# Designing a minibinder for a ChrR-like cupin

An arginine stands at the head of a short helix in our target, offering a binder both a charged tip and a long hydrocarbon stem. The target is a ChrR-like cupin domain-containing protein from Brevibacillus, possibly just one domain of it. All structures and outcomes here are computed, not measured.

Target sequence: MPGTYFKLLFCDLVSGNFTLLLKVDPNIKAAIHWHLHNTEAYIIEGGFYYEDGDDKGYAGYYTCESAGAIHEPFTAPEGVTMLAISHGPIGGYTDDGQLALMADARLHYLMARENGAVEFTTLVDYTHGSL

Starting binder, 84 residues: RERFVRIFTPEETAELLLREIERNNDIRFTIAAIIQIARIYARKKDLSPEEEEELRRRLERVAERFGDREELIAALRFFRELIR

Backbone model:
């Protein structure tokens, strides 16, 4: 995804929970996505908005994307940095409403490891060494 | 210290998953990964016949490595139906 970056801070392959430091470039409109479980966020810097203009997230705010929520947030001119706590997978949707991709805790771990970025990840692992 | 990781594109994700299942012995992960790979490639409109054939051969070798377990054969059938 262009303009979207993360550090994987905590990854629990047993529960499926994971925590990211998420950073998104200025003026990015996020793709349609579906939270299968609650995703909590604390905004550290910058902000994001929903298309209707009434819901906002800026530095110092807590927000929660409830399970089943579908939305397309976009970032403020200064971008956003947030601590995101996901209690399960995040789904990516096609234009016709079908689930195209599910990004779970293990997939985030695999992405981070591919980039040599798991040195400081707190990992709870069920795989008995097969990672 | 830790550096930021760019979120992978769907195509990068599919290749990452494919490389992982080619090396690991976790059948449950492998079944789920094949389903995800299928969904990603069902959306890819520029997959050539040659690319599709190579992807199919890679997945068949994965199933063979697990002894052609019925669950993996079913996942491969799902893949083939979905990308038609």
């Amino acid at each position: 995804m262009p303009g979207t970056y993360f550090k994987l801070l905590f990854c629990d392959l047993v529960s499926g929970n994971f925590t990211l430091l998420l950073k998104v470039d200025p003026n990015i409109k996020a793709a349609i996505h579906w939270h299968l479980h609650n995703t909590e966020a604390y905004i550290i810097e910058g902000g994001f908005y929903y298309e209707d203009g009434d819901d906002k997230g800026y530095a110092g705010y807590y927000t929660c994307e409830s399970a089943g929520a579908i939305h397309e947030p976009f970032t403020a001119p200064e971008g956003v940095t947030m601590l995101a706590i996901s209690h399960g997978p995040i789904g990516g949707y096609t234009d016709d409403g079908q689930l195209a991709l599910m990004a779970d805790a293990r997939l985030h771990y695999l992405m981070a490891r591919e980039n040599g970025a798991v040195e400081f990840t707190t990992l709870v692992d069920y795989t008995h060494g097969s990672l | 210290r830790e550096r930021f990781v760019r979120i992978f594109t769907p195509e990068e994700t599919a290749e990452l998953l494919l490389r992982e299942i080619e090396r690991n012995n976790d059948i449950r992960f492998t079944i789920a990964a094949i389903i995800q790979i299928a969904r990603i490639y069902a959306r890819k409109k520029d997959l050539s016949p040659e690319e599709e054939e190579e992807l199919r051969r890679r997945l068949e070798r994965v199933a063979e490595r697990f002894g052609d377990r019925e669950e993996l054969i079913a996942a491969l059938r799902f893949f083939r139906e979905l990308i038609r």

That arginine is R106. The binder's first two helices face the target helix spanning R106 to N115 and the strand around L101, while its N-terminal loop lies along the target's T4 to K7 strand. Each variant is built from the incumbent, the best design so far.

## F29->A, Q36->V

I'd call F29->A with Q36->V a heavy loser for predicted binding. In the binder's second helix, F29 rests against target R106 and L110, and Q36 hydrogen-bonds to the backbone of target M102. Alanine removes the ring and valine cannot make that side-chain bond. The model finds no reliable placement, and the swaps' effects cannot be separated.

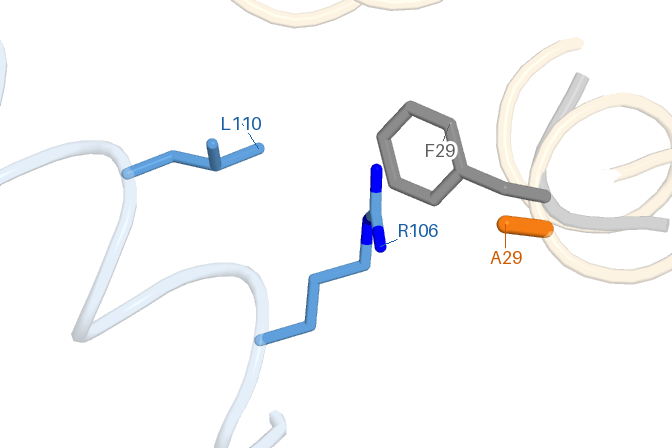
F29->A near target R106 and L110, with the old side chain gray, the new one orange and target residues blue. The close-ups each come from a single predicted structure, whose polar contacts are dashed; the discussion ignores those that don't recur across predictions.

## F4->W, V5->T, Q36->N

The F4->W, V5->T, Q36->N variant is predicted to bind about as well as the incumbent. In the binder's loop, the larger W4 also reaches target L22, and T5 adds a hydrogen bond to target N115. N36 preserves the bond to target M102. Extra contacts bring no clear gain, so the starting design stays.

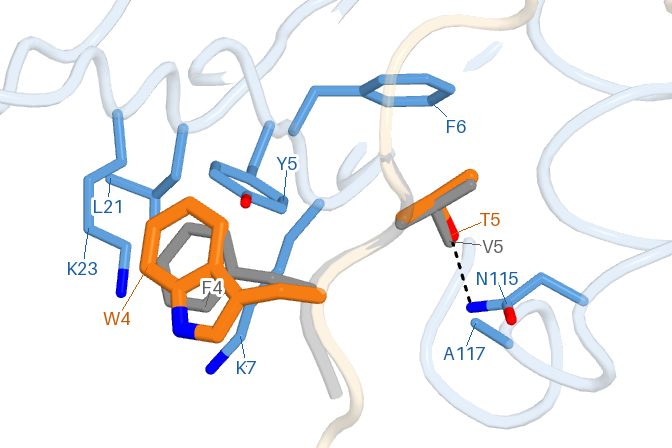
F4->W and V5->T beside target Y5, F6, K7, L21, K23 and N115.

## F4->D, I7->E, F8->I, Q36->P

Together, F4->D, I7->E, F8->I and Q36->P are likely very detrimental to binding. No trustworthy complex emerges. Acids replace hydrophobic side chains that meet target F6, isoleucine replaces the ring against target M111, and proline interrupts a binder helix. Any of these could be responsible.

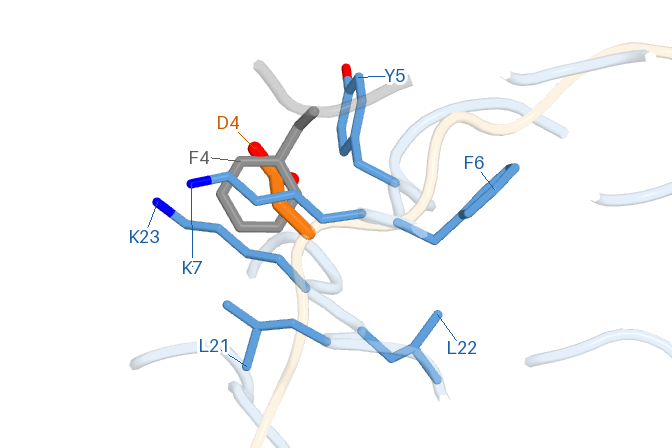
F4->D near target Y5, F6 and L21, with the variant laid onto the earlier design's pose.

## R6->K, F29->R

With R6->K and F29->R, the computed outcome is a steep decline. Binder K6 still touches target Y5. R29, however, leaves target L110 and brings positive charge close to target R106, whose salt bridge with binder D26 disappears. Repulsion is a plausible cause, though the lysine may contribute.

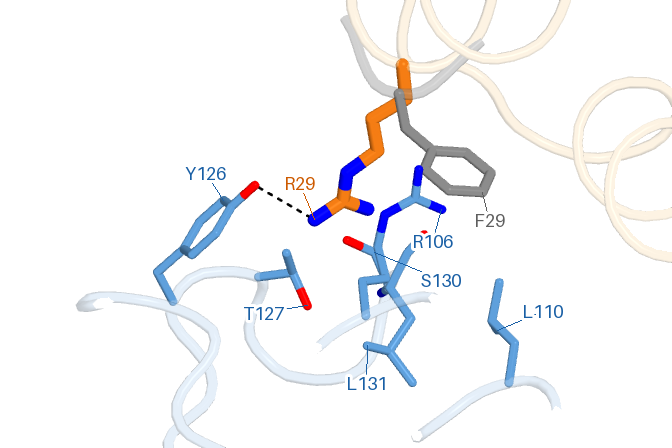
F29->R among target R106, L110 and L131.

## F4->M, F8->M, T13->V, L16->F

Given F4->M, F8->M, T13->V and L16->F, the model expects greatly diminished binding. It cannot place this binder with confidence. Two loop rings become flexible chains, and a bulkier ring replaces the leucine against target L110 and M111. All the newcomers are hydrophobic, so shape probably matters too.

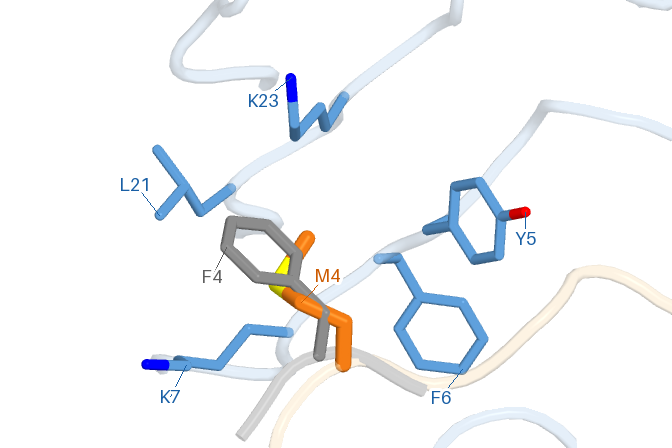
F4->M beside target Y5, F6, K7, L21 and K23.

## A32->I, Q36->N, R39->L

I'd call A32->I, Q36->N and R39->L a winning combination for predicted binding. Where R39 made no steady contact, leucine meets target L99 and A100, plausibly suiting these nonpolar neighbours. N36 keeps the bond to target M102, and I32 only grazes target D104. Binder D26 and R28 also engage target Y126. All three swaps carry forward.

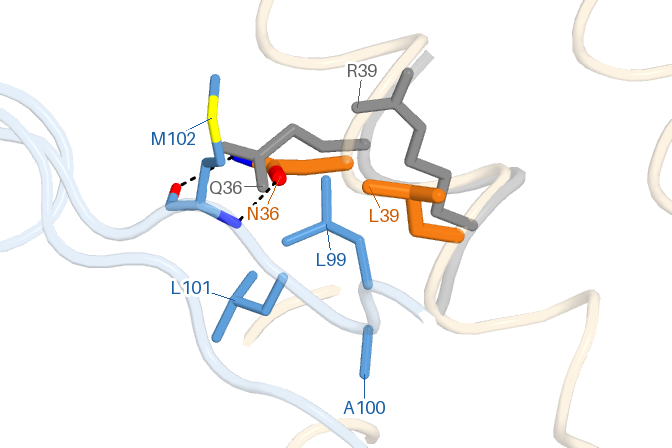
Q36->N and R39->L along target L99, A100, L101 and M102.

## F4->W, V5->T, P10->Y, N24->T

The F4->W, V5->T, P10->Y, N24->T variant is the stronger binder in the prediction. W4 and T5 again add contacts with target L22 and N115, while T24 brushes target R106. In the binder's first helix, Y10 replaces an uninvolved proline, lying against target Y93, A100 and L101 and hydrogen-bonding to the Y93 backbone. Since the first two swaps brought no clear gain earlier, I suspect the tyrosine, though it is not isolated. This becomes the incumbent.

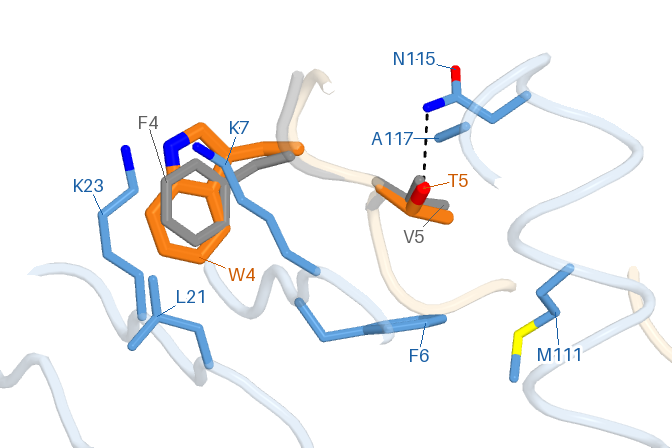
V5->T and F4->W near target F6, K7, L21, M111 and N115.

## R23->N, T24->E, D26->N

R23->N, T24->E and D26->N are likely detrimental to binding as a set. N23 removes a like-charge pairing with target R113, and E24 forms a salt bridge with target R106. But N26 gives up its own bridge to R106 and its bond to target Y126, and binder F29 slips off target L110. Those combined losses may outweigh the gains.

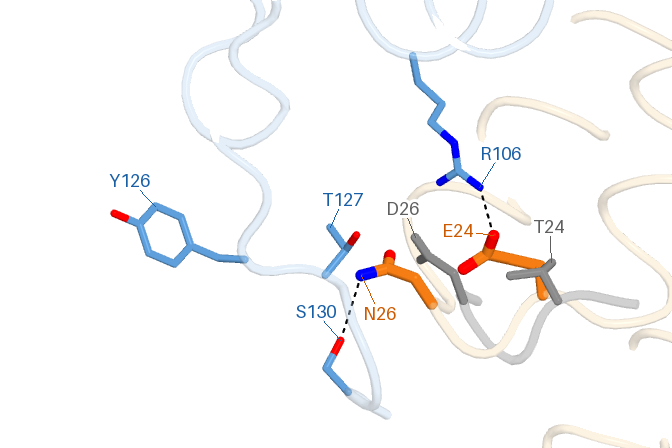
D26->N and T24->E near target R106, Y126, T127 and S130.

## R6->K, L16->P, L39->K

After R6->K, L16->P and L39->K, predicted binding declines sharply. Binder P16 retains target L110 but loses M111 and E114, and proline probably distorts the first helix. K39 trades nonpolar contact with target L99 and A100 for a hydrogen bond to the L99 backbone. K6 still meets target Y5, but it appears in both variants that pair it with a steep fall, so it cannot be cleared.

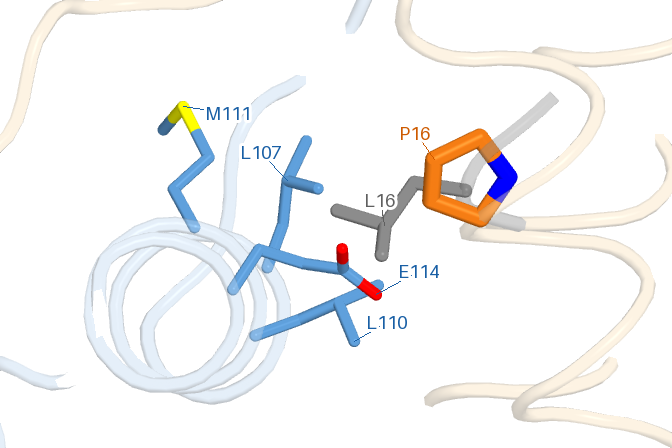
L16->P facing target L107, L110, M111 and E114.

## I7->P, L17->E, R19->E

Given I7->P, L17->E and R19->E, the model expects diminished binding. Proline has no amide hydrogen, and binder position 7 loses its backbone bonds to target M1 and T4. E17 exchanges hydrophobic contact with target L107 for a salt bridge to R106. E19 turns a bridge with target E114 into a like-charge pairing. Each could cost something.

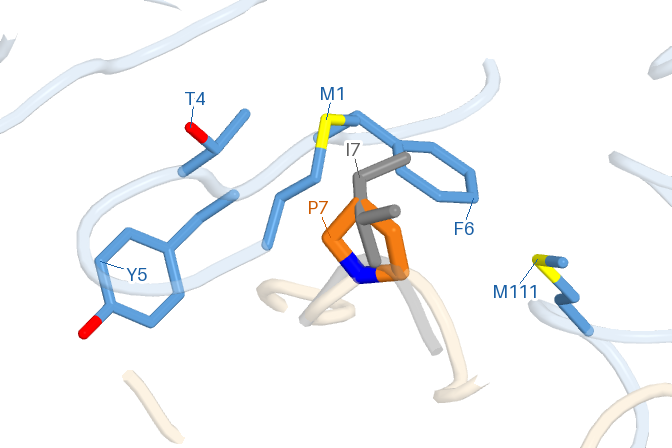
I7->P beside target M1, T4, Y5 and F6.

## R3->E, I7->F, R28->D, R43->N

I'd call R3->E, I7->F, R28->D and R43->N neutral for predicted binding. Binder F7 keeps the backbone bonds and additionally reaches target Y5 and L22, while N43 preserves a bond to target L99. E3 loses its bond to target N115, and D28 leaves target Y126. These changes may be minor or may cancel, and none is kept.

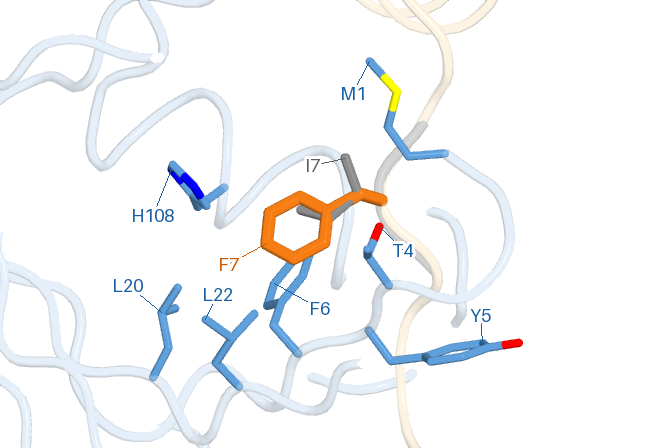
I7->F among target M1, T4, Y5, F6 and L22.

## T9->M, L17->I, E20->A, D26->I

The T9->M, L17->I, E20->A, D26->I variant is modelled as the weaker binder. A20 and I26 surrender salt bridges to target R113 and R106, and I17 only skims target L107. M9 remains peripheral. New hydrogen bonds to target S130 apparently cannot offset the combined losses.

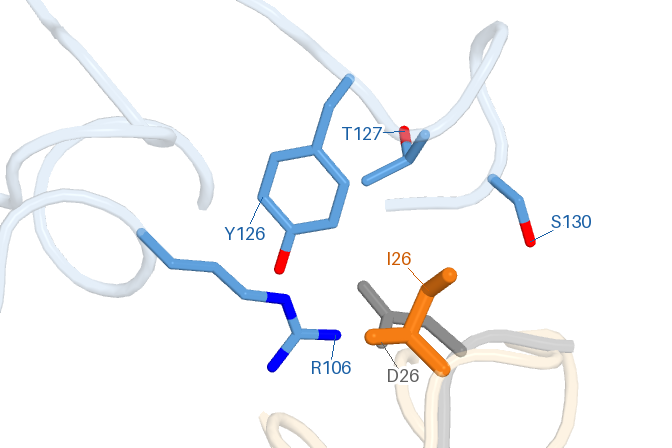
D26->I near target R106, Y126, T127 and S130.

## R3->E, Y10->F

R3->E with Y10->F is likely neutral for binding. E3 again drops the bond to target N115. F10 lacks the hydroxyl for bonding to target Y93, yet still covers Y93, A100 and L101, suggesting that the ring matters more than the hydroxyl. The incumbent stays.

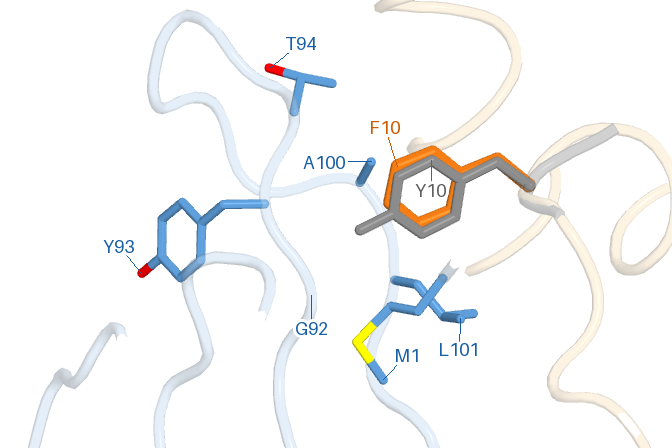
Y10->F against target Y93, T94, A100 and L101.

## R1->S, K44->A

With R1->S and K44->A, the computed outcome is an improvement. Binder S1 merely brushes target F120, as the arginine did, and A44 picks up faint contact with target T94 and A100. Backbone bonds to target M1 actually disappear, so the contacts don't explain the gain. Both swaps carry forward.

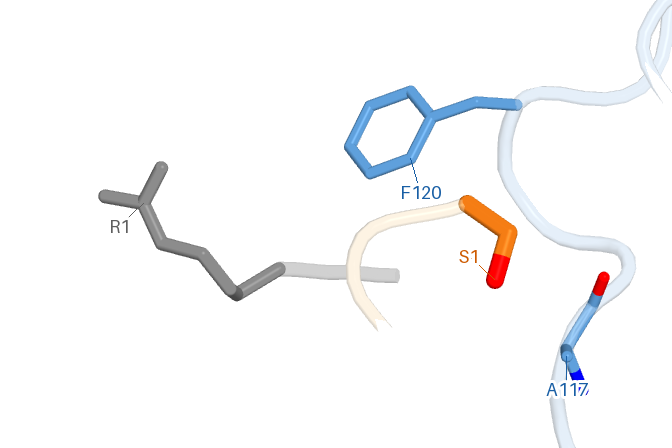
R1->S near target A117 and F120, with the old binder laid onto the new pose.

## F8->Y, R19->Y, R28->Q

Given F8->Y, R19->Y and R28->Q, the model expects essentially unaltered binding. Binder Y8 keeps a ring on target M111, and Q28 still meets target Y126. Y19 abandons the salt bridge to target E114, which therefore looks dispensable here. The incumbent stays.

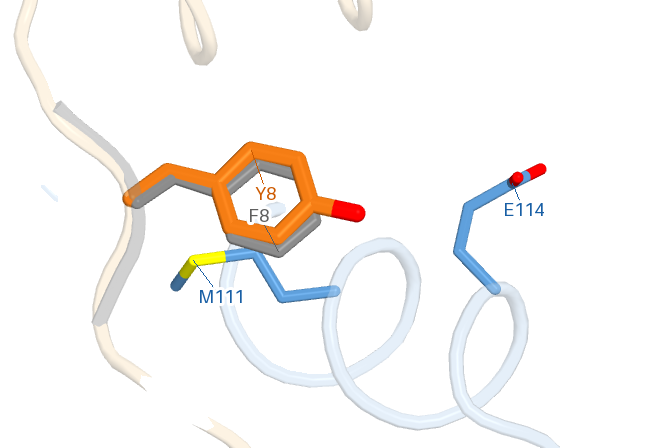
F8->Y beside target M111 and E114.

## D26->N, F29->A

I'd call D26->N with F29->A neutral for predicted binding. N26 releases target R106 and Y126 but finds S130 and L131, while A29 keeps R106 and loses L110. Both swaps appeared in losing variants, so their companions or the background probably mattered there. Neither is kept.

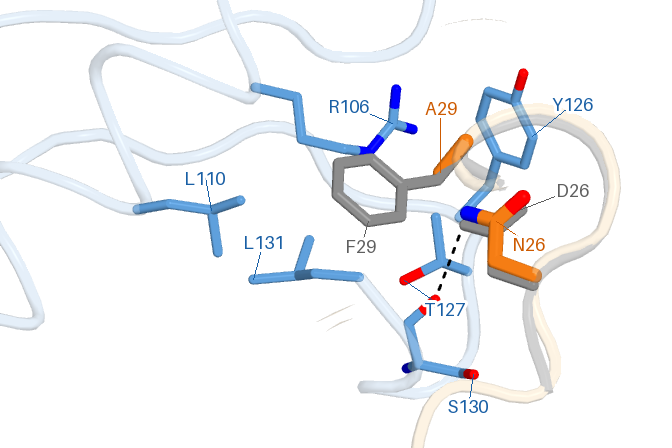
D26->N and F29->A near target R106, L110, Y126, S130 and L131.

## The resulting design

The best design carries R1->S, F4->W, V5->T, P10->Y, N24->T, A32->I, Q36->N, R39->L and K44->A. Its interface is confidently modelled, and its predicted binding is far better than the starting design's.

Final binder: SERWTRIFTYEETAELLLREIERTNDIRFTIIAIINIALIYARAKDLSPEEEEELRRRLERVAERFGDREELIAALRFFRELIR

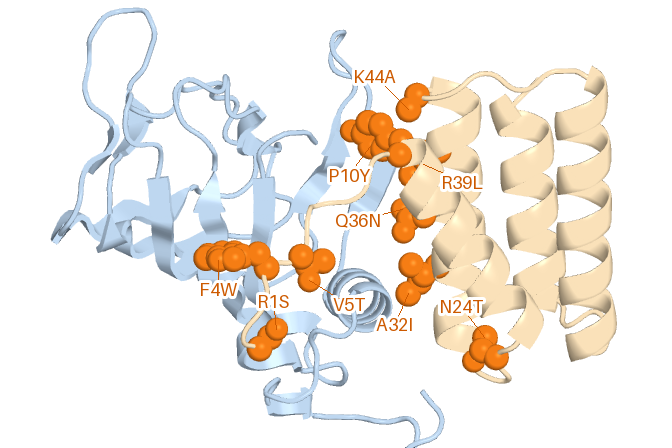
The final complex, with the target pale blue, the binder pale orange and side chains that differ from the start as orange spheres.

## What this target wants

Along the target's T4 to K7 strand, the predictions favor backbone pairing at binder positions 5 and 7, with an aromatic at 4 and isoleucine or phenylalanine at 7. They favor rings at binder 8, against target M111, and at 10, against target A100 and L101.

Leucines at binder 16 and 17 suit the nonpolar face of the target helix. An amide at binder 36 reaches the backbone of target M102, and leucine at 39 meets target A100. Acids at binder 20 and 26 complement target R113 and R106, although D26 and F29 can be replaced together with little predicted change.

The predictions disfavor variants with proline at binder 7, 16 or 36, charges in place of hydrophobic contacts, or arginine at 29 beside target R106. Because the swaps came in groups, these preferences remain inferences.